# Mutating an antibody Fv against an mRNA interferase

Target, mRNA interferase: MSSKIFSKEGKTQSIPREGDIWLVKFEKLKEFSKPYRPCLVVSNDFQNEFDDKIVVVPTTTDDIEDIQPFEVFIENTPETGLDFPSKLLCNYPHTIYKKLRLADKQCLGIVSPEIMKKVKKALKIVLNLEN

Starting Fv: VH: QVQLQQSGAELVKPGASVKLSCKASGYIFTPHRMYWVKQRPGQGLEWIGEIFPVDGETNFNEKFKSKATLTVDKSSSTAYMQLSSLTSEDSAVYYCTRGAGFDYWGQGTLVTVSA VL: DIQMTQSPASLSVSVGETVTITCRASENVYLFFAWYQQKQGKSPQLLVYAASKLADGVPSRFSGSGSGTQYSLKINSLQSEDFGSYYCQHYYKDTSTFGGGTKLEIK

This is the structural model for those sequences.
């Protein structure tokens, strides 16, 4: 029996983690005028490792001065890996296939625990998860 | 270590074209915009345009739209700028730089247009 | 087009003094704003990004401030290595413009 341990043959993607920012490719949809967008991984790490699909929240550089309760401002820093000041659109969570939609072999960066706390609060508002 | 290594100086005749290169290393190339900047001797900085390597989309200063063409080769992590129909006004140092929020500039390429 | 007016065009100051350089944008550029230092014969180097964040390795005597249309770079306790040219930049709405520059000379 030929046993082959999965290796980095073909430069496989790293496993996305909760709090990662990844460049995500989208089909041309009305709500996304640009085909590539940095997104925050918000699904839990069990799903991120073992499912083909993850849940992400997209960024925008539009109207970053106007932050709604379901939005979170995020800075472009070496840690986040973002090129621009942005906001996270927690009202637009997307389920994506990792292999199809993650544009690169590794994430751009990570957000702080403080940002993740704000994101979780925003998602509770969006999904009507009071208490 | 992030590095942007630019091609060597060019001496060219009026009316010719030149293609400058900027090889990136030490970071993930495709998700970060690359800017191109012109500086004439003793003058300030002038933004030429940008390219997004993941899909090749570009934005230009209107002044340079017909002068400059920006491309990338993702497999070699290299950005290119072609300058066409050269005149003495195109004699300058040309820089590549990664994003305004990051301090990664190439060393510059001197282009001299001389009859 | 967003115009950038940088002032002053030049300054001559002594070591230990405090310097302020300003830029006005013709419209709101929010946090899409940076400051650069360029020493003669060298590439520009980032000092401040996102209007107020210091780049890695930049001494704390540098600070950026401002929002909307008015931005400033401040240098406290100026050192001899701080001479050179300084440029502001906006990068709002898929375009960018540099200010005209400030030449800082040390007496």
């Amino acid at each position: 029996m030929s046993s082959k341990i999965f290796s980095k043959e073909g430069k496989t993607q790293s496993i996305p983690r909760e709090g990662d920012i990844w460049l995500v490719k989208f089909e041309k949809l009305k709500e996304f005028s640009k085909p590539y967008r940095p997104c925050l991984v918000v699904s839990n790490d069990f799903q991120n490792e073992f499912d083909d699909k993850i849940v992400v929240v997209p960024t925008t550089t539009d109207d970053i001065e106007d932050i709604q309760p379901f939005e979170v401002f995020i800075e472009n820093t070496p840690e986040t890996g973002l090129d621009f000041p942005s906001k996270l659109l927690c009202n637009y969570p997307h389920t994506i296939y990792k292999k199809l939609r993650l544009a690169d072999k590794q994430c751009l960066g990570i957000v702080s625990p403080e940002i993740m706390k704000k994101v979780k609060k925003a998602l509770k508002i969006v999904l009507n998860l009071e208490n | 270590q992030v590095q942007l290594q630019q091609s060597g100086a060019e001496l060219v005749k009026p009316g010719a074209s030149v293609k400058l290169s900027c090889k990136a290393s030490g970071y993930i190339f495709t998700p970060h915009r690359m800017y191109w900047v012109k500086q004439r001797p003793g003058q300030g900085l002038e933004w030429i345009g940008e390219i997004f390597p993941v899909d090749g989309e570009t934005n230009f200063n209107e002044k340079f739209k017909s002068k400059a063409t920006l491309t990338v080769d993702k497999s070699s992590s290299t950005a290119y700028m072609q300058l066409s129909s050269l005149t003495s006004e195109d004699s300058a140092v040309y820089y590549c730089t990664r994003g305004a929020g990051f301090d990664y500039w190439g060393q510059g390429t001197l282009v001299t247009v001389s009859a | 087009d967003i115009q950038m007016t940088q002032s002053p065009a030049s300054l001559s100051v002594s070591v230990g003094e405090t310097v302020t350089i300003t830029c006005r944008a013709s419209e709101n550029v929010y946090l899409f704003f940076a400051w650069y230092q360029q020493k003669q014969g060298k590439s520009p180097q980032l000092l401040v990004y996102a209007a107020s964040k210091l780049a890695d390795g930049v001494p704390s005597r540098f600070s950026g401030s401002g929002s909307g249309t008015q931005y400033s770079l401040k240098i406290n306790s100026l050192q001899s290595e701080d001479f050179g040219s300084y440029y502001c930049q906006h990068y709002y709405k898929d375009t960018s413009t540099f200010g005209g520059g400030t030449k800082l000379e040390i007496k």

The site combined target strand residues such as Leu23, Tyr36 and Leu108 with loops carrying Lys34, Ile64, Glu75, Asp83, Phe84 and Pro85. Antibody residues are marked HC (heavy chain) or LC (light chain), and unmarked residues belong to the target. Numbering is sequential along each chain. Every structure and binding outcome here was computed, and nothing was measured.

Each variant was made from the baseline, the best design up to that point, and compared with it.

## 1. HC R33Y and LC Y91W

This variant scored far below the starting design. HC Arg33 in CDR-H1 had made a backbone hydrogen bond to Asp83, though its charge lay near the like charge of Lys34. Both it and LC Tyr91 in CDR-L3 had rested against Phe84. The mutant could not be placed reliably on the target, so no contacts explained the result. Both mutations were dropped.

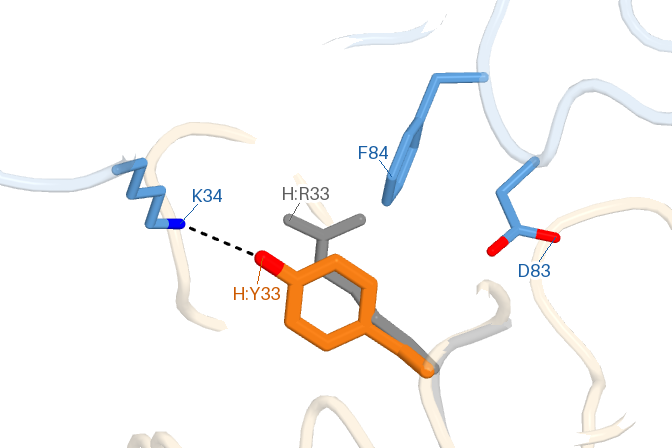
HC R33Y with target Lys34, Asp83 and Phe84, showing the old side chain in gray, the new in orange and the target in blue. In every panel, a dashed line is a polar contact in that particular model; the description keeps to bonds found in a majority of the models.

## 2. HC T30N and LC Y91G

Predicted affinity fell. HC Thr30 in CDR-H1 had hydrogen-bonded to Asp104, which asparagine only grazed, and LC Gly91 kept little of the tyrosine's contact with Phe84. New packing of HC Phe102 on Thr77 and Pro78 apparently did not compensate. Either mutation could have been responsible, and neither was kept.

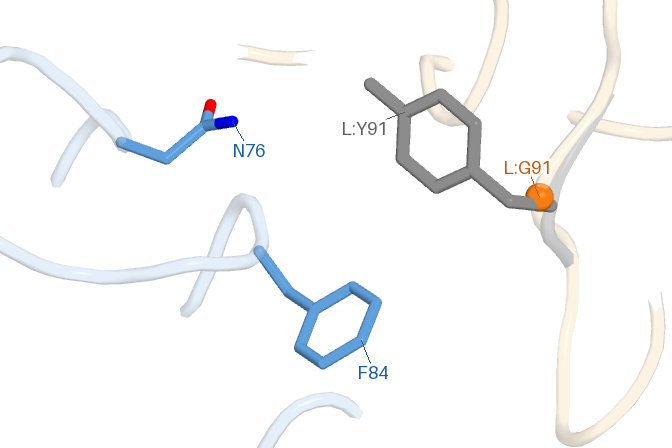
LC Y91G with target Asn76 and Phe84.

## 3. HC G99I

The variant was predicted to bind more tightly. HC Gly99 in CDR-H3 had made no consistent contact, whereas isoleucine packed against Asp83 and Phe84. HC Phe102 also reached Gly81. A nonpolar side chain probably filled unused space beside the Phe84 ring, and this became the baseline.

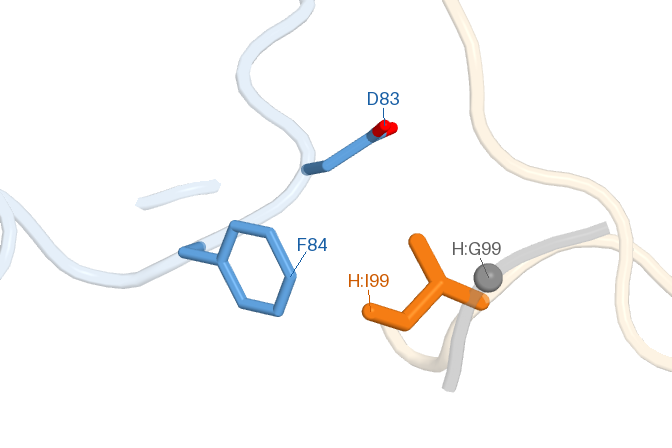
HC G99I with target Asp83 and Phe84.

## 4. HC G101N and LC L31V

Computed binding was essentially unchanged. HC Asn101 in CDR-H3 only brushed Asn76, as glycine had. In CDR-L1, the shorter LC Val31 lost leucine's contacts with Phe73 and Pro85.

Other contacts shifted, perhaps cancelling out. HC Ile99 and LC Phe32 left Phe84, and HC Phe102 left Gly81. Meanwhile LC Phe32 met Phe73, and HC Ala100 gained Phe84 packing and a backbone hydrogen bond with Asp83. The baseline stayed.

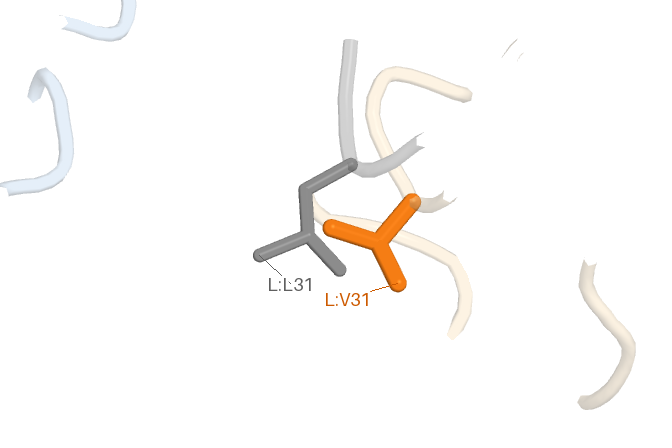
LC L31V, with the old binder overlaid on the new pose and no target residue near enough to draw.

## 5. HC R33Y and HC D55E

Predicted binding was weaker. In this baseline, HC Arg33 formed a salt bridge with Asp83. Tyrosine kept the backbone hydrogen bond and Phe84 packing but made no side-chain bond to the carboxylate, a plausible cost. HC Glu55 in CDR-H2 retained Tyr36 and added Pro35.

Neither was kept. Since HC Tyr33 allowed a defined pose here, LC Trp91 became the likelier suspect in variant 1, although the backgrounds differed.

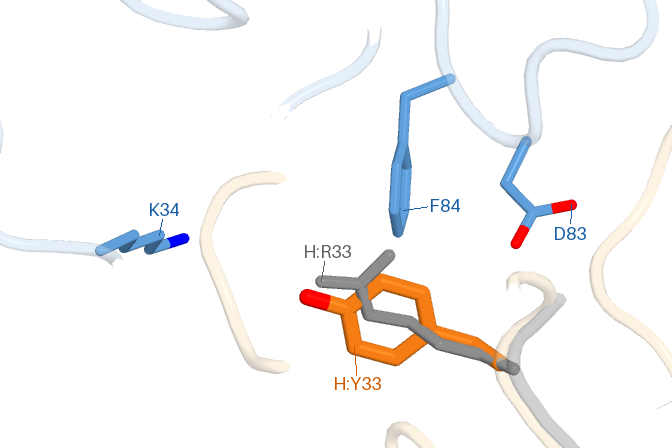
HC R33Y with target Lys34, Asp83 and Phe84.

## 6. LC Y30L and LC Y49L

This pair scored level with the baseline. LC Leu30 in CDR-L1 lay against Glu65 as tyrosine had, while framework LC Leu49 lost most of the contact with Asn76. Neither aromatic ring seemed essential, but the baseline was retained.

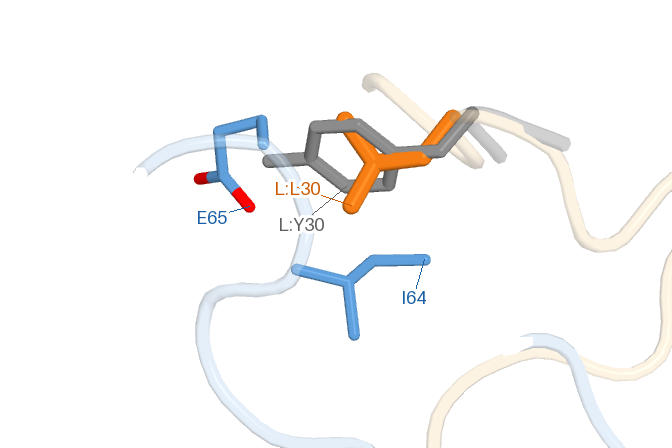
LC Y30L with target Ile64 and Glu65.

## 7. HC R33H and HC I99V

Computed binding went up. HC His33 replaced the salt bridge to Asp83 with a hydrogen bond, keeping the backbone bond and Phe84 packing. The smaller HC Val99 still covered Asp83 and Phe84. Histidine may have satisfied the carboxylate without bringing a full positive charge near Lys34, though the two mutations were not tested separately. Both entered the baseline.

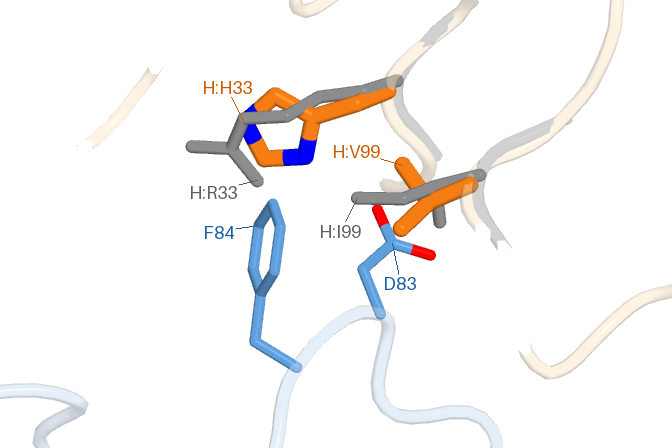
HC R33H and HC I99V with target Asp83 and Phe84.

## 8. LC Y91Q

Predicted affinity held steady. Glutamine kept only marginal contact with Phe84. HC Ala100 lost a backbone hydrogen bond to Asn76, and LC Phe32 gained packing on Thr61. The tyrosine ring thus looked dispensable, suggesting that variant 2 suffered from HC T30N or from something particular to glycine. The baseline kept LC Tyr91.

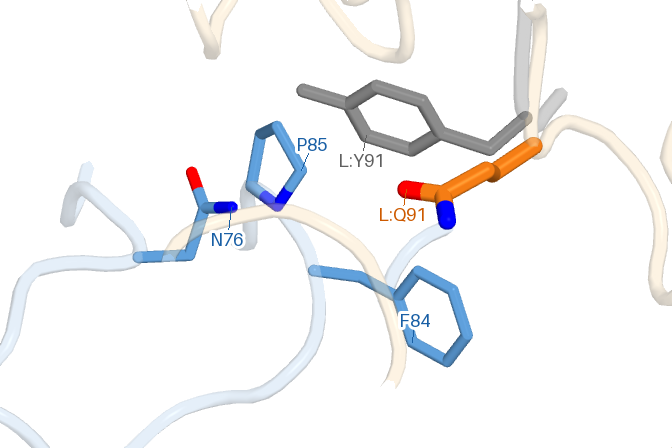
LC Y91Q with target Asn76, Phe84 and Pro85.

## 9. HC D55V and HC F102L

The pair was predicted to bind more weakly. HC Val55 touched Tyr36 just as aspartate had. The visible change was in CDR-H3, where HC Phe102 had lain on Gly81 and Leu82 but leucine met Pro78 instead. A flat ring may fit better over glycine's exposed backbone, though losing the charge of HC Asp55 could also have mattered. Both were discarded.

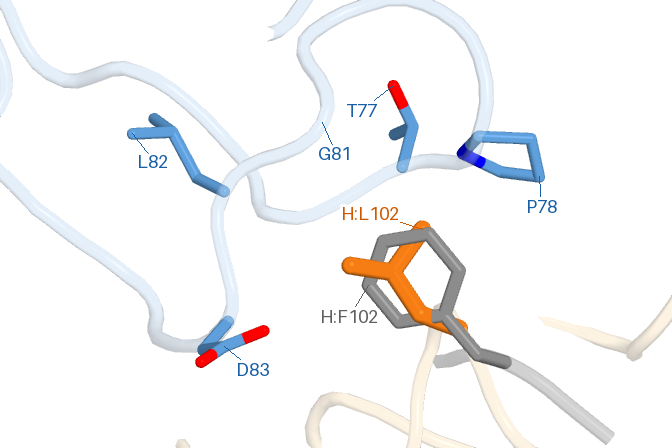
HC F102L with target Thr77, Pro78, Gly81, Leu82 and Asp83.

## 10. HC I28Y and HC V54Y

Predicted affinity fell sharply. HC Tyr28 in CDR-H1 kept the Gln106 contact, and HC Tyr54 in CDR-H2 added Ala103 to valine's Leu23 and Tyr36. HC Phe52 gained Tyr36, while HC Pro31 lost Leu23. These changes hardly explained so large a drop, although the bulky rings may have crowded the strand surface. The baseline stood.

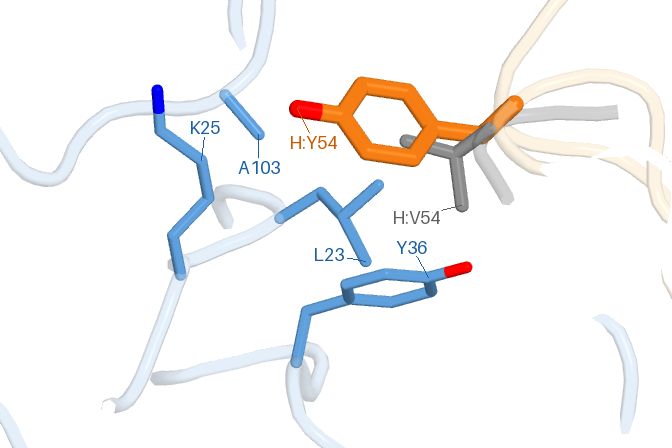
HC V54Y with target Leu23, Lys25, Tyr36 and Ala103.

## 11. HC P31I and HC V99G

Computed binding went down steeply. HC Ile31 in CDR-H1 kept proline's contacts with Leu23 and Leu108 and added Asp104, but HC Gly99 gave up the packing on Asp83 and Phe84. HC Phe102 moved from Gly81 and Leu82 to Asn76 and Thr77, and HC Val54 left Leu23. Emptying HC position 99 was a likely cause, given variant 3, but HC Ile31 may have contributed. Neither was carried forward.

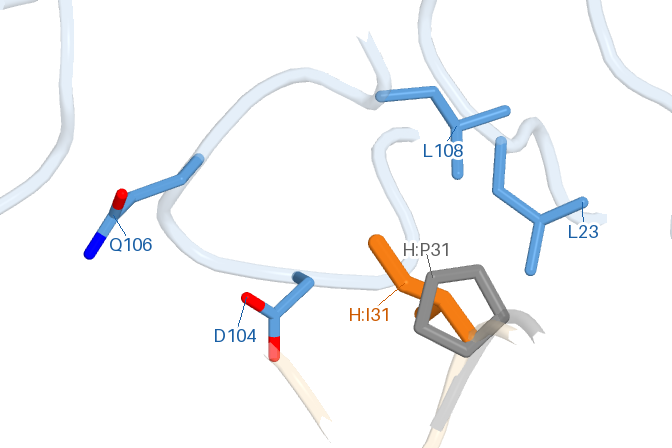
HC P31I with target Leu23, Asp104, Gln106 and Leu108.

## 12. HC Y35F and LC D94Y

This variant scored below the baseline. HC Phe35 in CDR-H1 packed more fully on Phe84 than tyrosine had. In CDR-L3, LC Tyr94 traded aspartate's salt bridge with Lys34 for a Thr61 hydrogen bond and packing on Thr61 and Phe84.

LC Tyr92 gained a hydrogen bond to Glu65, but LC Leu31 left Phe73 and Pro85, and HC Phe102 left Leu82. The added contacts perhaps could not repay the lost charge pair, and both mutations were set aside.

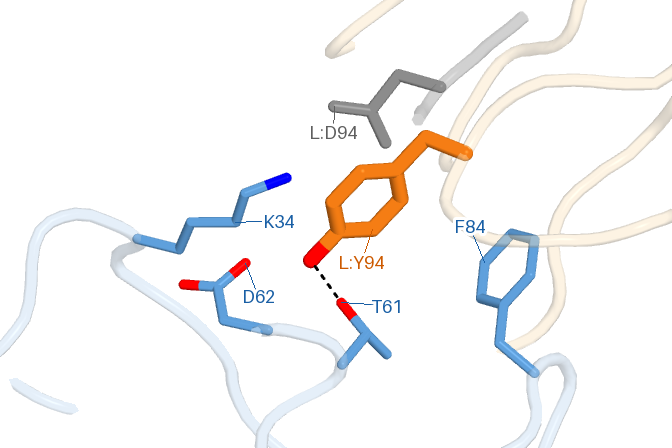
LC D94Y with target Lys34, Thr61, Asp62 and Phe84.

## 13. HC F52I and HC F102Q

Predicted binding weakened. HC Ile52 in CDR-H2 lost phenylalanine's contact with Leu23. HC Gln102, like leucine earlier, met Pro78 instead of Gly81 and Leu82. LC Tyr49 gained Asn76 packing, but HC His33 lost its side-chain hydrogen bond to Asp83. Either missing ring could have accounted for the decline, and the baseline kept both.

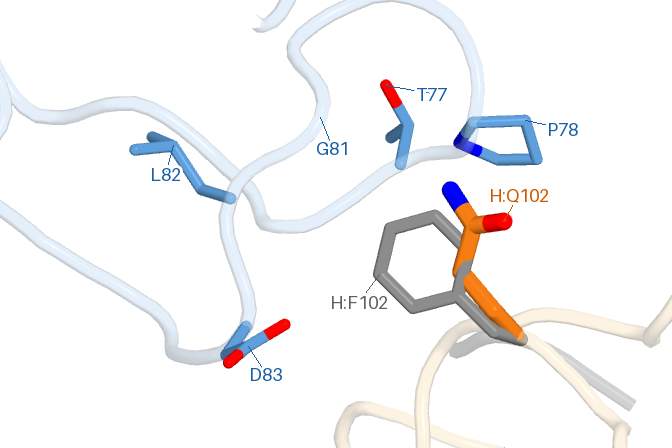
HC F102Q with target Thr77, Pro78, Gly81, Leu82 and Asp83.

## 14. HC P31G and LC L31I

Predicted affinity rose. HC Gly31 retained only light contact with Leu23 and Leu108, but HC Ile28 now packed on Leu108. LC Ile31 kept Phe73 and Pro85 and added Ile64. Glycine may have let CDR-H1 settle differently, and isoleucine may have fitted the nonpolar patch better. Their shares were not separated, and both were kept.

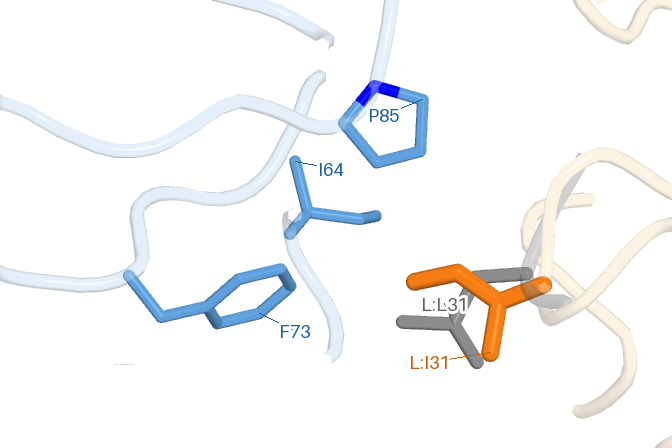
LC L31I with target Ile64, Phe73 and Pro85.

## The best design

Variant 14 was the best overall, carrying HC P31G, HC R33H, HC G99V and LC L31I. It scored far above the start, with a confidently predicted interface.

Final Fv: VH: QVQLQQSGAELVKPGASVKLSCKASGYIFTGHHMYWVKQRPGQGLEWIGEIFPVDGETNFNEKFKSKATLTVDKSSSTAYMQLSSLTSEDSAVYYCTRVAGFDYWGQGTLVTVSA VL: DIQMTQSPASLSVSVGETVTITCRASENVYIFFAWYQQKQGKSPQLLVYAASKLADGVPSRFSGSGSGTQYSLKINSLQSEDFGSYYCQHYYKDTSTFGGGTKLEIK

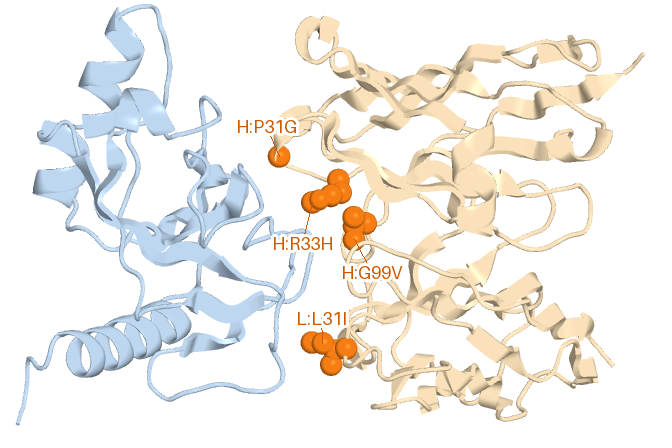
The final complex, with the target pale blue, the binder pale orange and the side chains that differ from the start as orange spheres.

## What this target wants

The predictions centred on Asp83 and Phe84. They favored a branched nonpolar side chain at HC position 99, the only gain traced to a single mutation, and a hydrogen-bonding histidine at HC position 33, beside HC His32, which also bonded to Asp83.

Around this core, the favored design placed HC Phe102 on Gly81 and Leu82, HC Phe52 and HC Val54 on Leu23, and HC Ile28 on Leu108 alongside a flexible HC Gly31. LC Ile31 and LC Phe32 covered Ile64 and Pro85. Polar links joined HC Thr30 to Asp104, LC Asp94 to Lys34 and LC Lys53 to Glu75. LC positions 30, 49 and 91 tolerated some non-aromatic replacements.

Mostly on the evidence of paired mutations, the predictions argued against emptying HC position 99, replacing HC Phe102 or giving up the Lys34 salt bridge. They also disfavored tyrosines at HC positions 28, 33 and 54 and tryptophan at LC position 91, and extra contacts alone were a poor guide to predicted affinity.